Side-chain replacements in a nanobody against a Flavobacterium antibiotic biosynthesis monooxygenase

The site on this antibiotic biosynthesis monooxygenase from Flavobacterium mixes hydrophobic side chains with charged and polar ones, across helices, strands and a connecting loop. A binder has to cover the nonpolar surface without stripping water from polar groups for which it offers no partner. All structures and binding outcomes described here are computational predictions, and none comes from an experiment.

The target sequence is: MNVNLTAIIKSHPGKEDALKQILFELVKGSRTEEACLQYDLHQVADEPNIFIFHEIWRSAAELEAHGQTPHIVKFIKDSETILLEPVKVYITNKIA

The starting nanobody sequence is: QVQLQESGGGLVQPGGSLRLSCAASGSIFMFNLLGWYRQDPGKGRELVALIDSDGSTDYAGSVKGRFTISRDNAKNTVYLEMSSLKPEDTAVYYCNASLEHGDYLIFSFWGQGTQVTVSS

Co-folded model of the target and the binder:
Amino acid sequence: MNVNLTAIIKSHPGKEDALKQILFELVKGSRTEEACLQYDLHQVADEPNIFIFHEIWRSAAELEAHGQTPHIVKFIKDSETILLEPVKVYITNKIA
Amino acid sequence: QVQLQESGGGLVQPGGSLRLSCAASGSIFMFNLLGWYRQDPGKGRELVALIDSDGSTDYAGSVKGRFTISRDNAKNTVYLEMSSLKPEDTAVYYCNASLEHGDYLIFSFWGQGTQVTVSS
Repeated sequence: MNVNLTAIIKSHPGKEDALKQILFELVKGSRTEEACLQYDLHQVADEPNIFIFHEIWRSAAELEAHGQTPHIVKFIKDSETILLEPVKVYITNKIA
Repeated sequence: QVQLQESGGGLVQPGGSLRLSCAASGSIFMFNLLGWYRQDPGKGRELVALIDSDGSTDYAGSVKGRFTISRDNAKNTVYLEMSSLKPEDTAVYYCNASLEHGDYLIFSFWGQGTQVTVSS
């Protein structure tokens, strides 16, 4: 069963470029995973410190494995002083 | 791998006290659920205590009133204060840090464990 995930990641004001580079590396790593069916990164047009992921994973077990990867561990480490708030995650159902 | 390192275990007499610490190599800010689990030889891990991001706690019935979980975000450390220790508290204690949403586990990392032995 595919898992649809939306993540919202906010930097402190003025840290958006640093966060963007960290997230580019996360995208690069995540897209190498076979279970990663979609990994799209968006920046909010009028609030450039806000980034949104739209992700699709092949299964819940494989999403859990993604959370253990070196690129996730690196993201957690690199972002610790940059984020304004914890990552907000929503597991969603596609209804349209 | 996010590194979680438990410490503070040891040998203690019944009725004694210990403080376990779990030091994270990165910020615990990212995790919405921090916890302590324990494992007897030949058995699965059982929940001991949980603390969430808003400070709400939950405890296994067998430890309520004797154990207290806390977090110190500035030190990236989770603590388990254990008092009135009993021989049945003897186990390897593991710390866990996770980010969860509903029934989905997004991040989950485990420490290596620290031995607590309660005997005379």

In the starting model, the binder's CDR1 loop lies against target I76, E80 and the loop from L83 to V87. Its CDR3 loop reaches from the target strand carrying V89, Y90 and I91 to the helical surface between A60 and I76. Residues are numbered sequentially along each chain, not by an antibody scheme. Every replacement is in the binder, and each candidate is made from and compared with the best design so far, initially the starting nanobody.

The first candidate combines G26H, Y104M and I106L, and its predicted binding is much weaker. Originally, binder Y104 rests on target V3, A60 and I91, binder I106 meets target V89, and binder G26 grazes target E80. The candidate cannot be placed reliably on the target, so loss of the aromatic ring is only one possible cause.

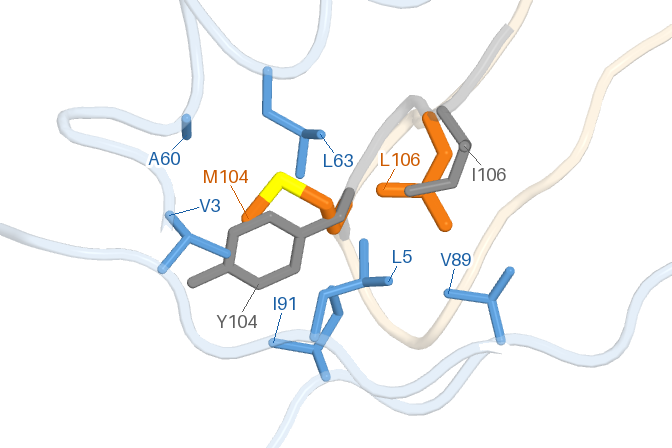
Y104M and I106L near target V3, A60, V89 and I91, with old side chains gray, new ones orange and target residues blue. Each close-up shows one of several predicted models, with close polar atoms joined by dashes; the description keeps to bonds found in a majority of the models.

S27H with F109K is predicted to weaken binding greatly. Binder S27 hydrogen-bonds through its backbone to target E80, while binder F109 covers target V73 and I76. No dependable complex emerges, although a charged lysine would plausibly be a poor partner for those two aliphatic side chains.

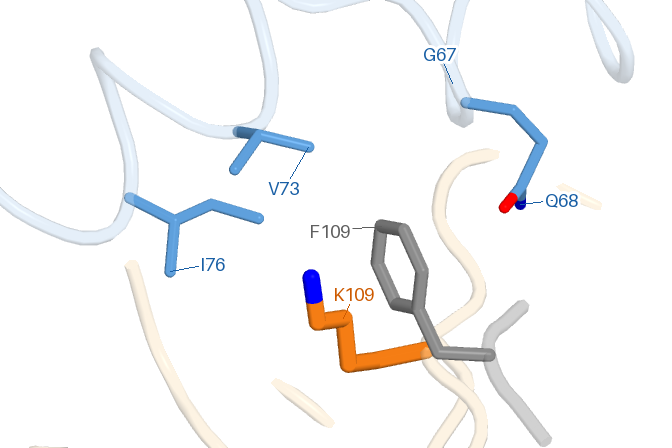
F109K beside target Q68, V73 and I76.

With H101F and I106L, predicted binding is weaker. Binder H101 lies along target V89, Y90 and I91 and hydrogen-bonds to that strand's backbone. Phenylalanine has no ring nitrogens to form such bonds and keeps only the V89 contact. Binder L106 adds target L63 and binder Q1 reaches target V73, apparently too little to compensate.

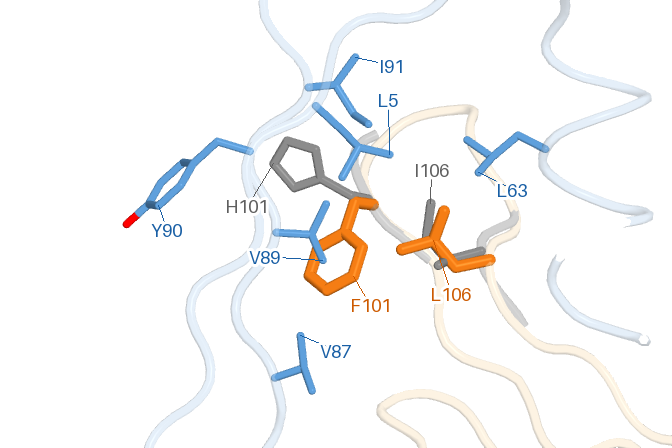
H101F and I106L with target L63, V89, Y90 and I91.

G26M with F29E is predicted to strengthen binding. Where glycine only brushed target E80, binder M26 lies against target I76 and K77. Binder E29 gives up the phenylalanine's packing on target E85 and P86, retaining a faint touch on P86. In the binder framework, Q3 gains target V73 and V2 loses target I76. The methionine's added nonpolar contact may outweigh the losses, but neither replacement is tested alone. Both are carried forward.

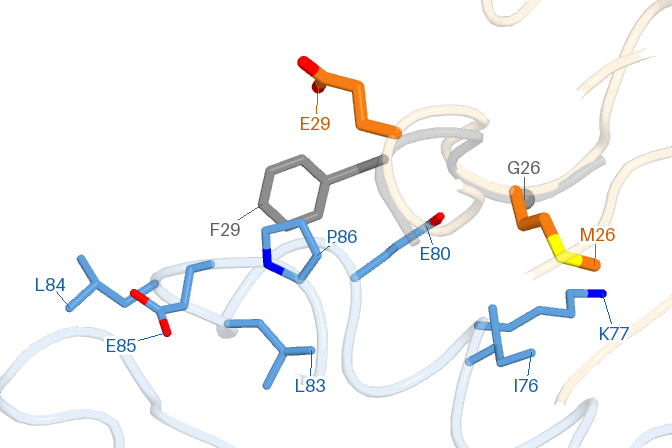
G26M and F29E with target I76, K77, E80, E85 and P86.

Predicted binding is far weaker with E29W and I106E. Binder E29 has little contact to lose, whereas binder I106 sits on target V89. Burying a carboxylate there could be costly, but the model gives no trustworthy arrangement in which to check this.

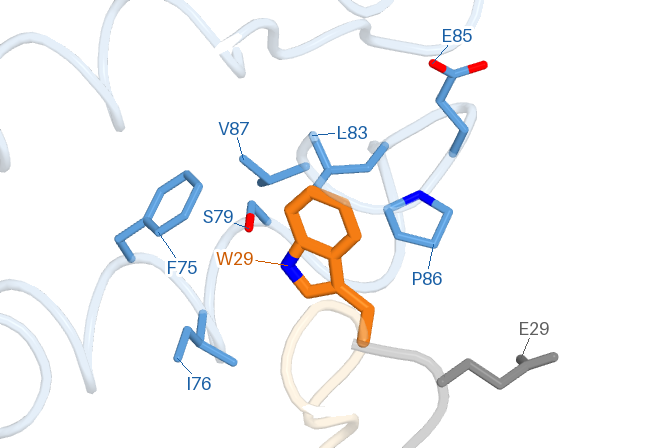
E29W laid onto the earlier design's pose, near target L83, E85, P86 and V87.

A candidate carrying L99Y, I106L and F109T also has much weaker predicted binding. Beforehand, binder L99 grazes target V89, binder I106 presses against it, and binder F109 covers target V73 and I76. Threonine may be too small to replace that ring, though the new binding geometry is uncertain.

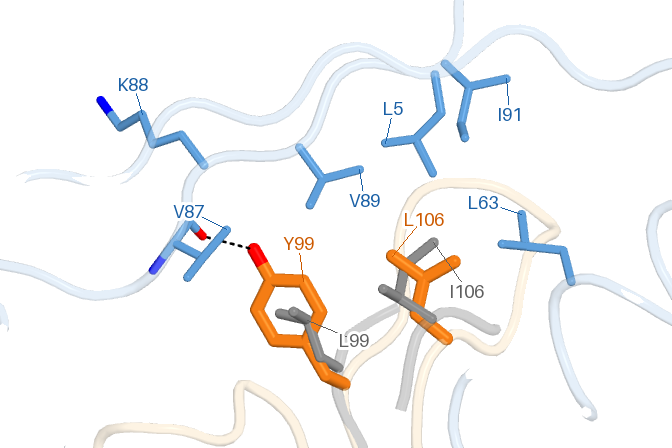
L99Y and I106L among target L5, L63, V87 and V89.

E29L together with L105V gives stronger predicted binding. Local contacts do not explain the gain: binder L29 still only skims target P86, and binder V105 meets target E64 as leucine did. Elsewhere, binder V2 regains target I76 and the backbone of binder S25 bonds to target K77, while binder Q3 and S27 lose their packing on target V73 and E80, respectively. Removing a negative charge near target E85 may help. This becomes the best design so far.

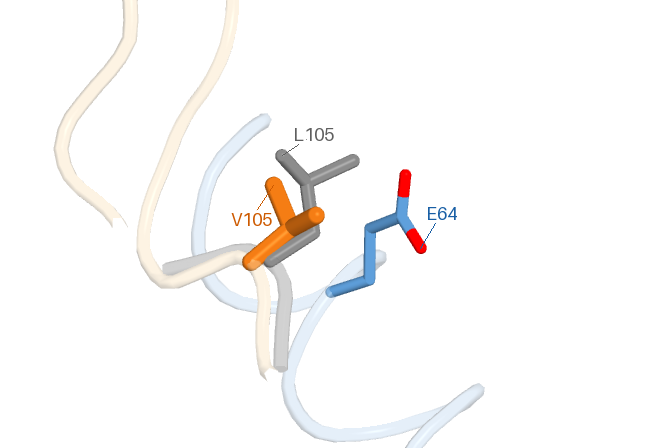
L105V next to target E64.

M30L and F109W are predicted to weaken binding sharply. At binder position 30, leucine keeps target I76 and L83 and exchanges E80 for F75. Binder W109 keeps target V73 and I76 and adds Q68. Binder S27 and L99 gain packing, but the hydrogen bond from binder S25 to target K77 disappears. These contacts do not readily account for so large a decline.

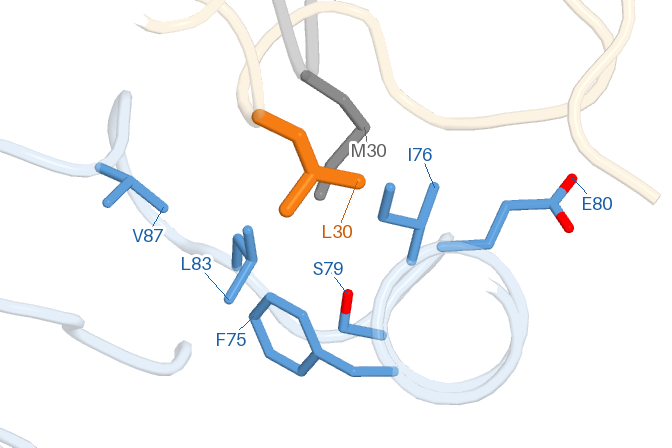
M30L among target F75, I76, E80 and L83.

For L29A with F109T, predicted binding is much weaker. Binder A29, like leucine, hardly reaches target P86, but binder T109 loses the ring's hold on target V73 and I76. Binder V2, M30 and H101 also lose target I76, L83 and Y90, respectively. Uncovering the helix is a likely contributor.

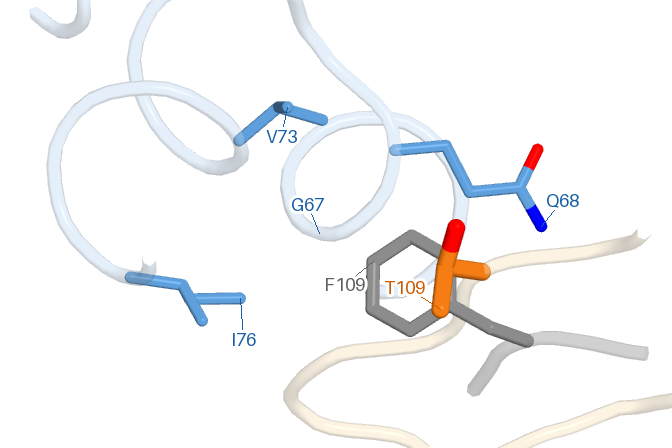
F109T beside target Q68, V73 and I76.

Pairing I106P with F107Y makes predicted binding far weaker. Binder I106 contacts target V89, and its neighbor F107 lies on target G67, I72 and I76. Proline restricts the backbone and might distort this stretch of CDR3, but there is no reliable bound structure to show it.

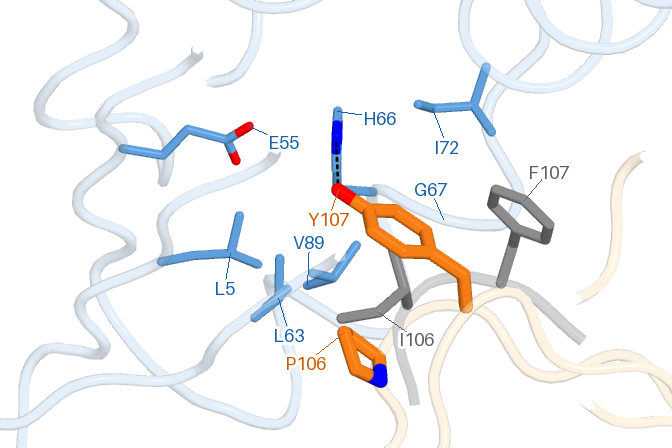
I106P and F107Y with target L63, G67, I72 and V89.

M26G, M30L and D58N together are predicted to strengthen binding. Binder M26 by now only grazes the target, so returning to glycine sacrifices little, and binder position 58 in CDR2 has no stable contact before or after. Binder L30 trades target E80 for F75 and V87 while keeping I76 and L83, a wholly hydrophobic setting that should suit leucine. Binder S27 forms a backbone-to-backbone hydrogen bond with target I76 and settles against S79 and E80, as the bonds from binder S25 and S27 to target K77 and E80 are lost.

All three replacements are kept, and none can be credited alone. Since M30L is tolerated here, F109W becomes the likelier cause of the earlier decline with that pair.

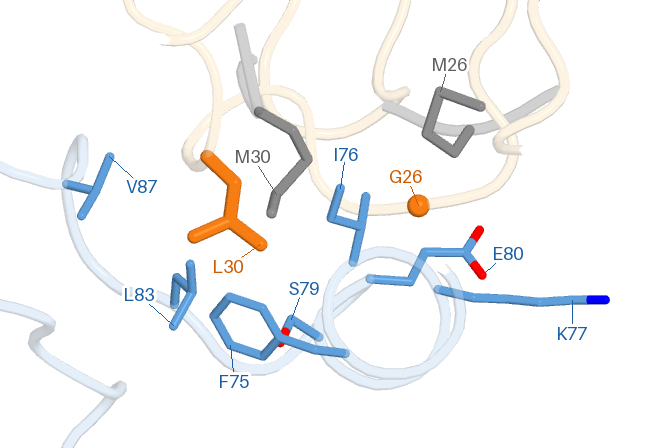
M26G and M30L with target F75, I76, K77, L83 and V87.

Predicted binding is much weaker after S27P, F31N and I106L. In the best design so far, binder S27 and F31 both engage target I76, and binder I106 sits among target L5, L63 and V89. Proline removes a backbone hydrogen-bond donor and asparagine removes a nonpolar ring. Either could matter, but the candidate's placement is too uncertain to tell.

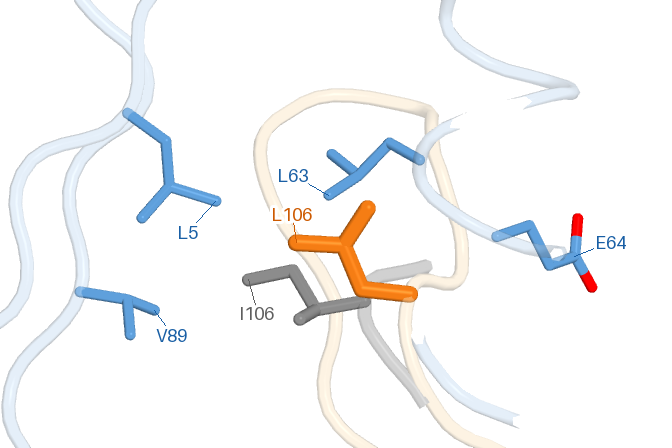
I106L laid onto the earlier design's pose, near target L5, L63 and V89.

The combination of L30G, Y104G and F107Y is predicted to weaken binding. Binder G30 keeps only faint contact with target L83 and V87, and binder G104 leaves target V3 and A60 and scarcely reaches I91. Binder S27, H101 and V105 also lose packing. Binder Y107 preserves the contacts with target G67, I72 and I76, which points toward the two glycines without clearing the tyrosine.

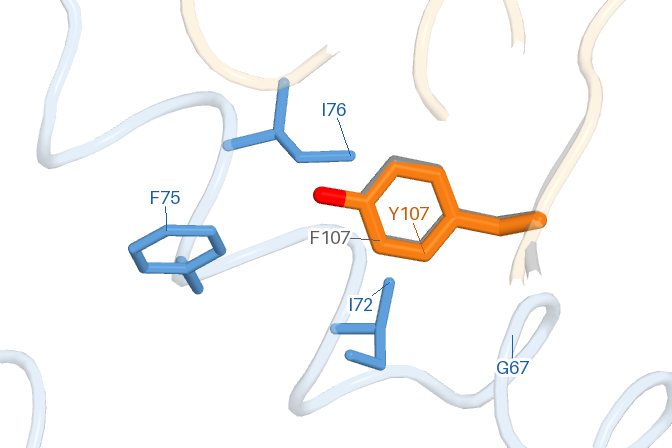
F107Y against target G67, I72, F75 and I76.

With F31W and S108H, predicted binding is far weaker. Binder W31 stays on target I76, and binder H108 keeps the backbone bond to target Q68 while adding packing and a hydrogen bond to target E64. However, binder S27 loses its bond to target I76 and its contact with S79, and binder framework residue N76 loses its bond to the backbone of target E80. The larger ring may displace CDR1, at a cost the new bond does not repay.

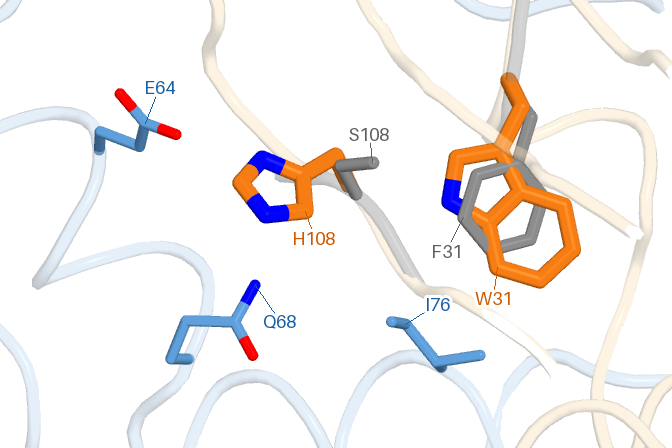
F31W and S108H with target E64, Q68 and I76.

G26A, F31L and F107M are predicted to weaken binding substantially. Binder position 26 remains marginal, binder L31 no longer holds target I76, and binder M107 keeps target I72 and I76 but loses G67. Binder S27 again loses its backbone bond, and binder V2 leaves target V73. Aliphatic side chains may fill this helical surface less well than the flat rings do.

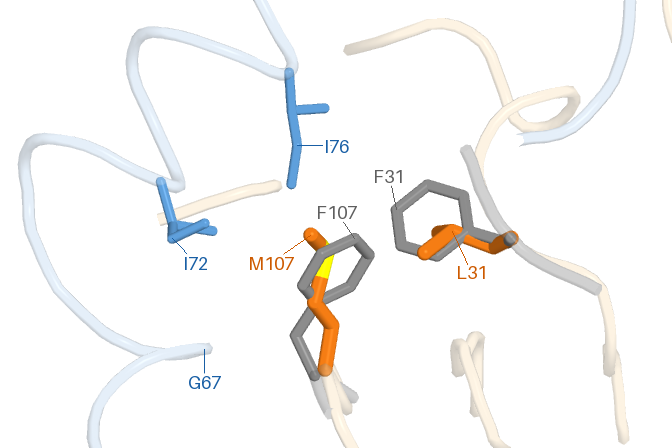
F31L and F107M near target G67, I72 and I76.

A candidate with G26Q, L30S and F107G shows much weaker predicted binding. Binder Q26 gains target I76 and K77, but binder S30 retains only target I76 from the leucine's hydrophobic cluster, and binder G107 merely brushes target G67. The backbone bond of binder S27 is lost as well. The loss of buried nonpolar surface probably dominates.

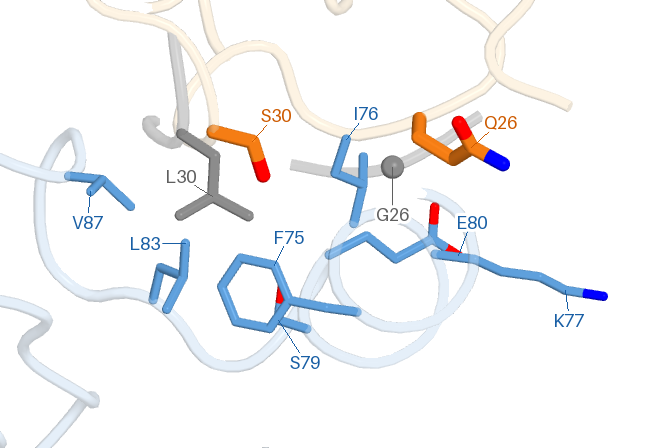
G26Q and L30S with target F75, I76, K77, L83 and V87.

L29R with L33I leaves predicted binding far weaker. In the best design so far, binder L29 lies against target L83, E85 and P86 and shares a backbone hydrogen bond with target V87. Arginine keeps all of these, adds target L84 and bonds to the backbone of target L83. Binder position 33 has no stable target contact in either form. The contacts leave this result unexplained.

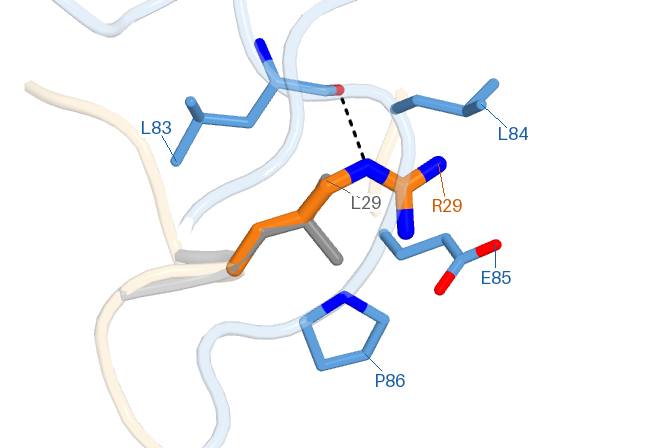
L29R beside target L83, L84, E85 and P86.

L29M and L99M are predicted to weaken binding greatly. Binder M29 keeps the leucine's contacts and adds target L84, whereas binder M99 loses target V87 and retains V89. Binder H101 and I106 also lose target Y90 and V89, respectively, which suggests that CDR3 fits less closely along the strand.

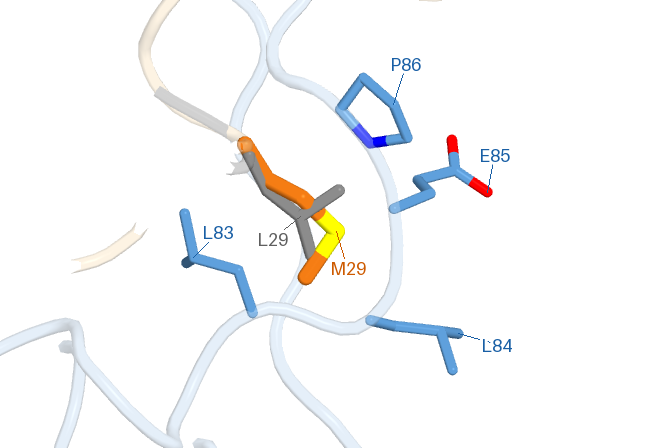
L29M beside target L83, L84, E85 and P86.

The best design overall is the candidate formed by M26G, M30L and D58N. It differs from the starting nanobody by F29L, M30L, D58N and L105V, with position 26 back at glycine. Its predicted binding is much stronger than that of the start, and its interface is modelled with confidence.

Its sequence is: QVQLQESGGGLVQPGGSLRLSCAASGSILLFNLLGWYRQDPGKGRELVALIDSDGSTNYAGSVKGRFTISRDNAKNTVYLEMSSLKPEDTAVYYCNASLEHGDYVIFSFWGQGTQVTVSS

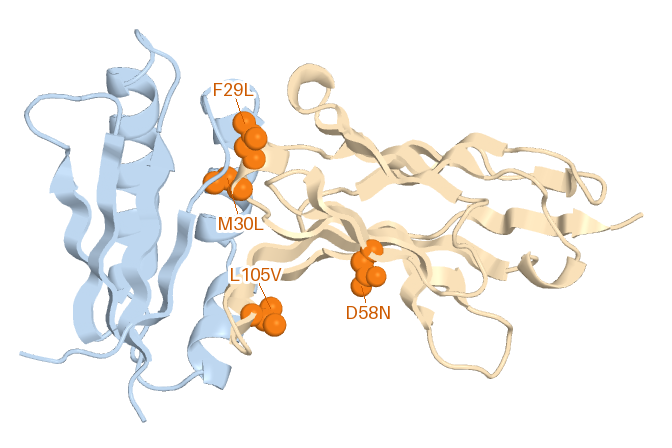
The whole final complex, with the target pale blue, the binder pale orange and the side chains that differ from the start as orange spheres.

The predictions favor a binder that covers this target's nonpolar surface with closely fitted hydrophobic side chains. On the helical face around target I72, V73 and I76, they favor phenylalanine at binder positions 31, 107 and 109, supported by binder V2. Leucine suits binder position 30, among target F75, I76, L83 and V87, and position 29, along the target loop. Across the strands, the favored binder residues are L99, H101, Y104 and I106, combining aliphatic packing with rings that lie against target I91. Hydrogen bonds involving backbone atoms tie binder S27, L29, N76 and S108 to target I76, V87, E80 and Q68, respectively.

The predictions disfavor candidates that shrink or enlarge the three phenylalanines, cut binder position 30 down to glycine or serine, put a charge at 106 or 109, or put proline at 27 or 106. Every candidate containing I106L also fares worse. Because replacements always come in groups, these preferences are inferences about individual positions. Added contacts alone are a poor guide, since several candidates gain packing or a hydrogen bond and still have much weaker predicted binding.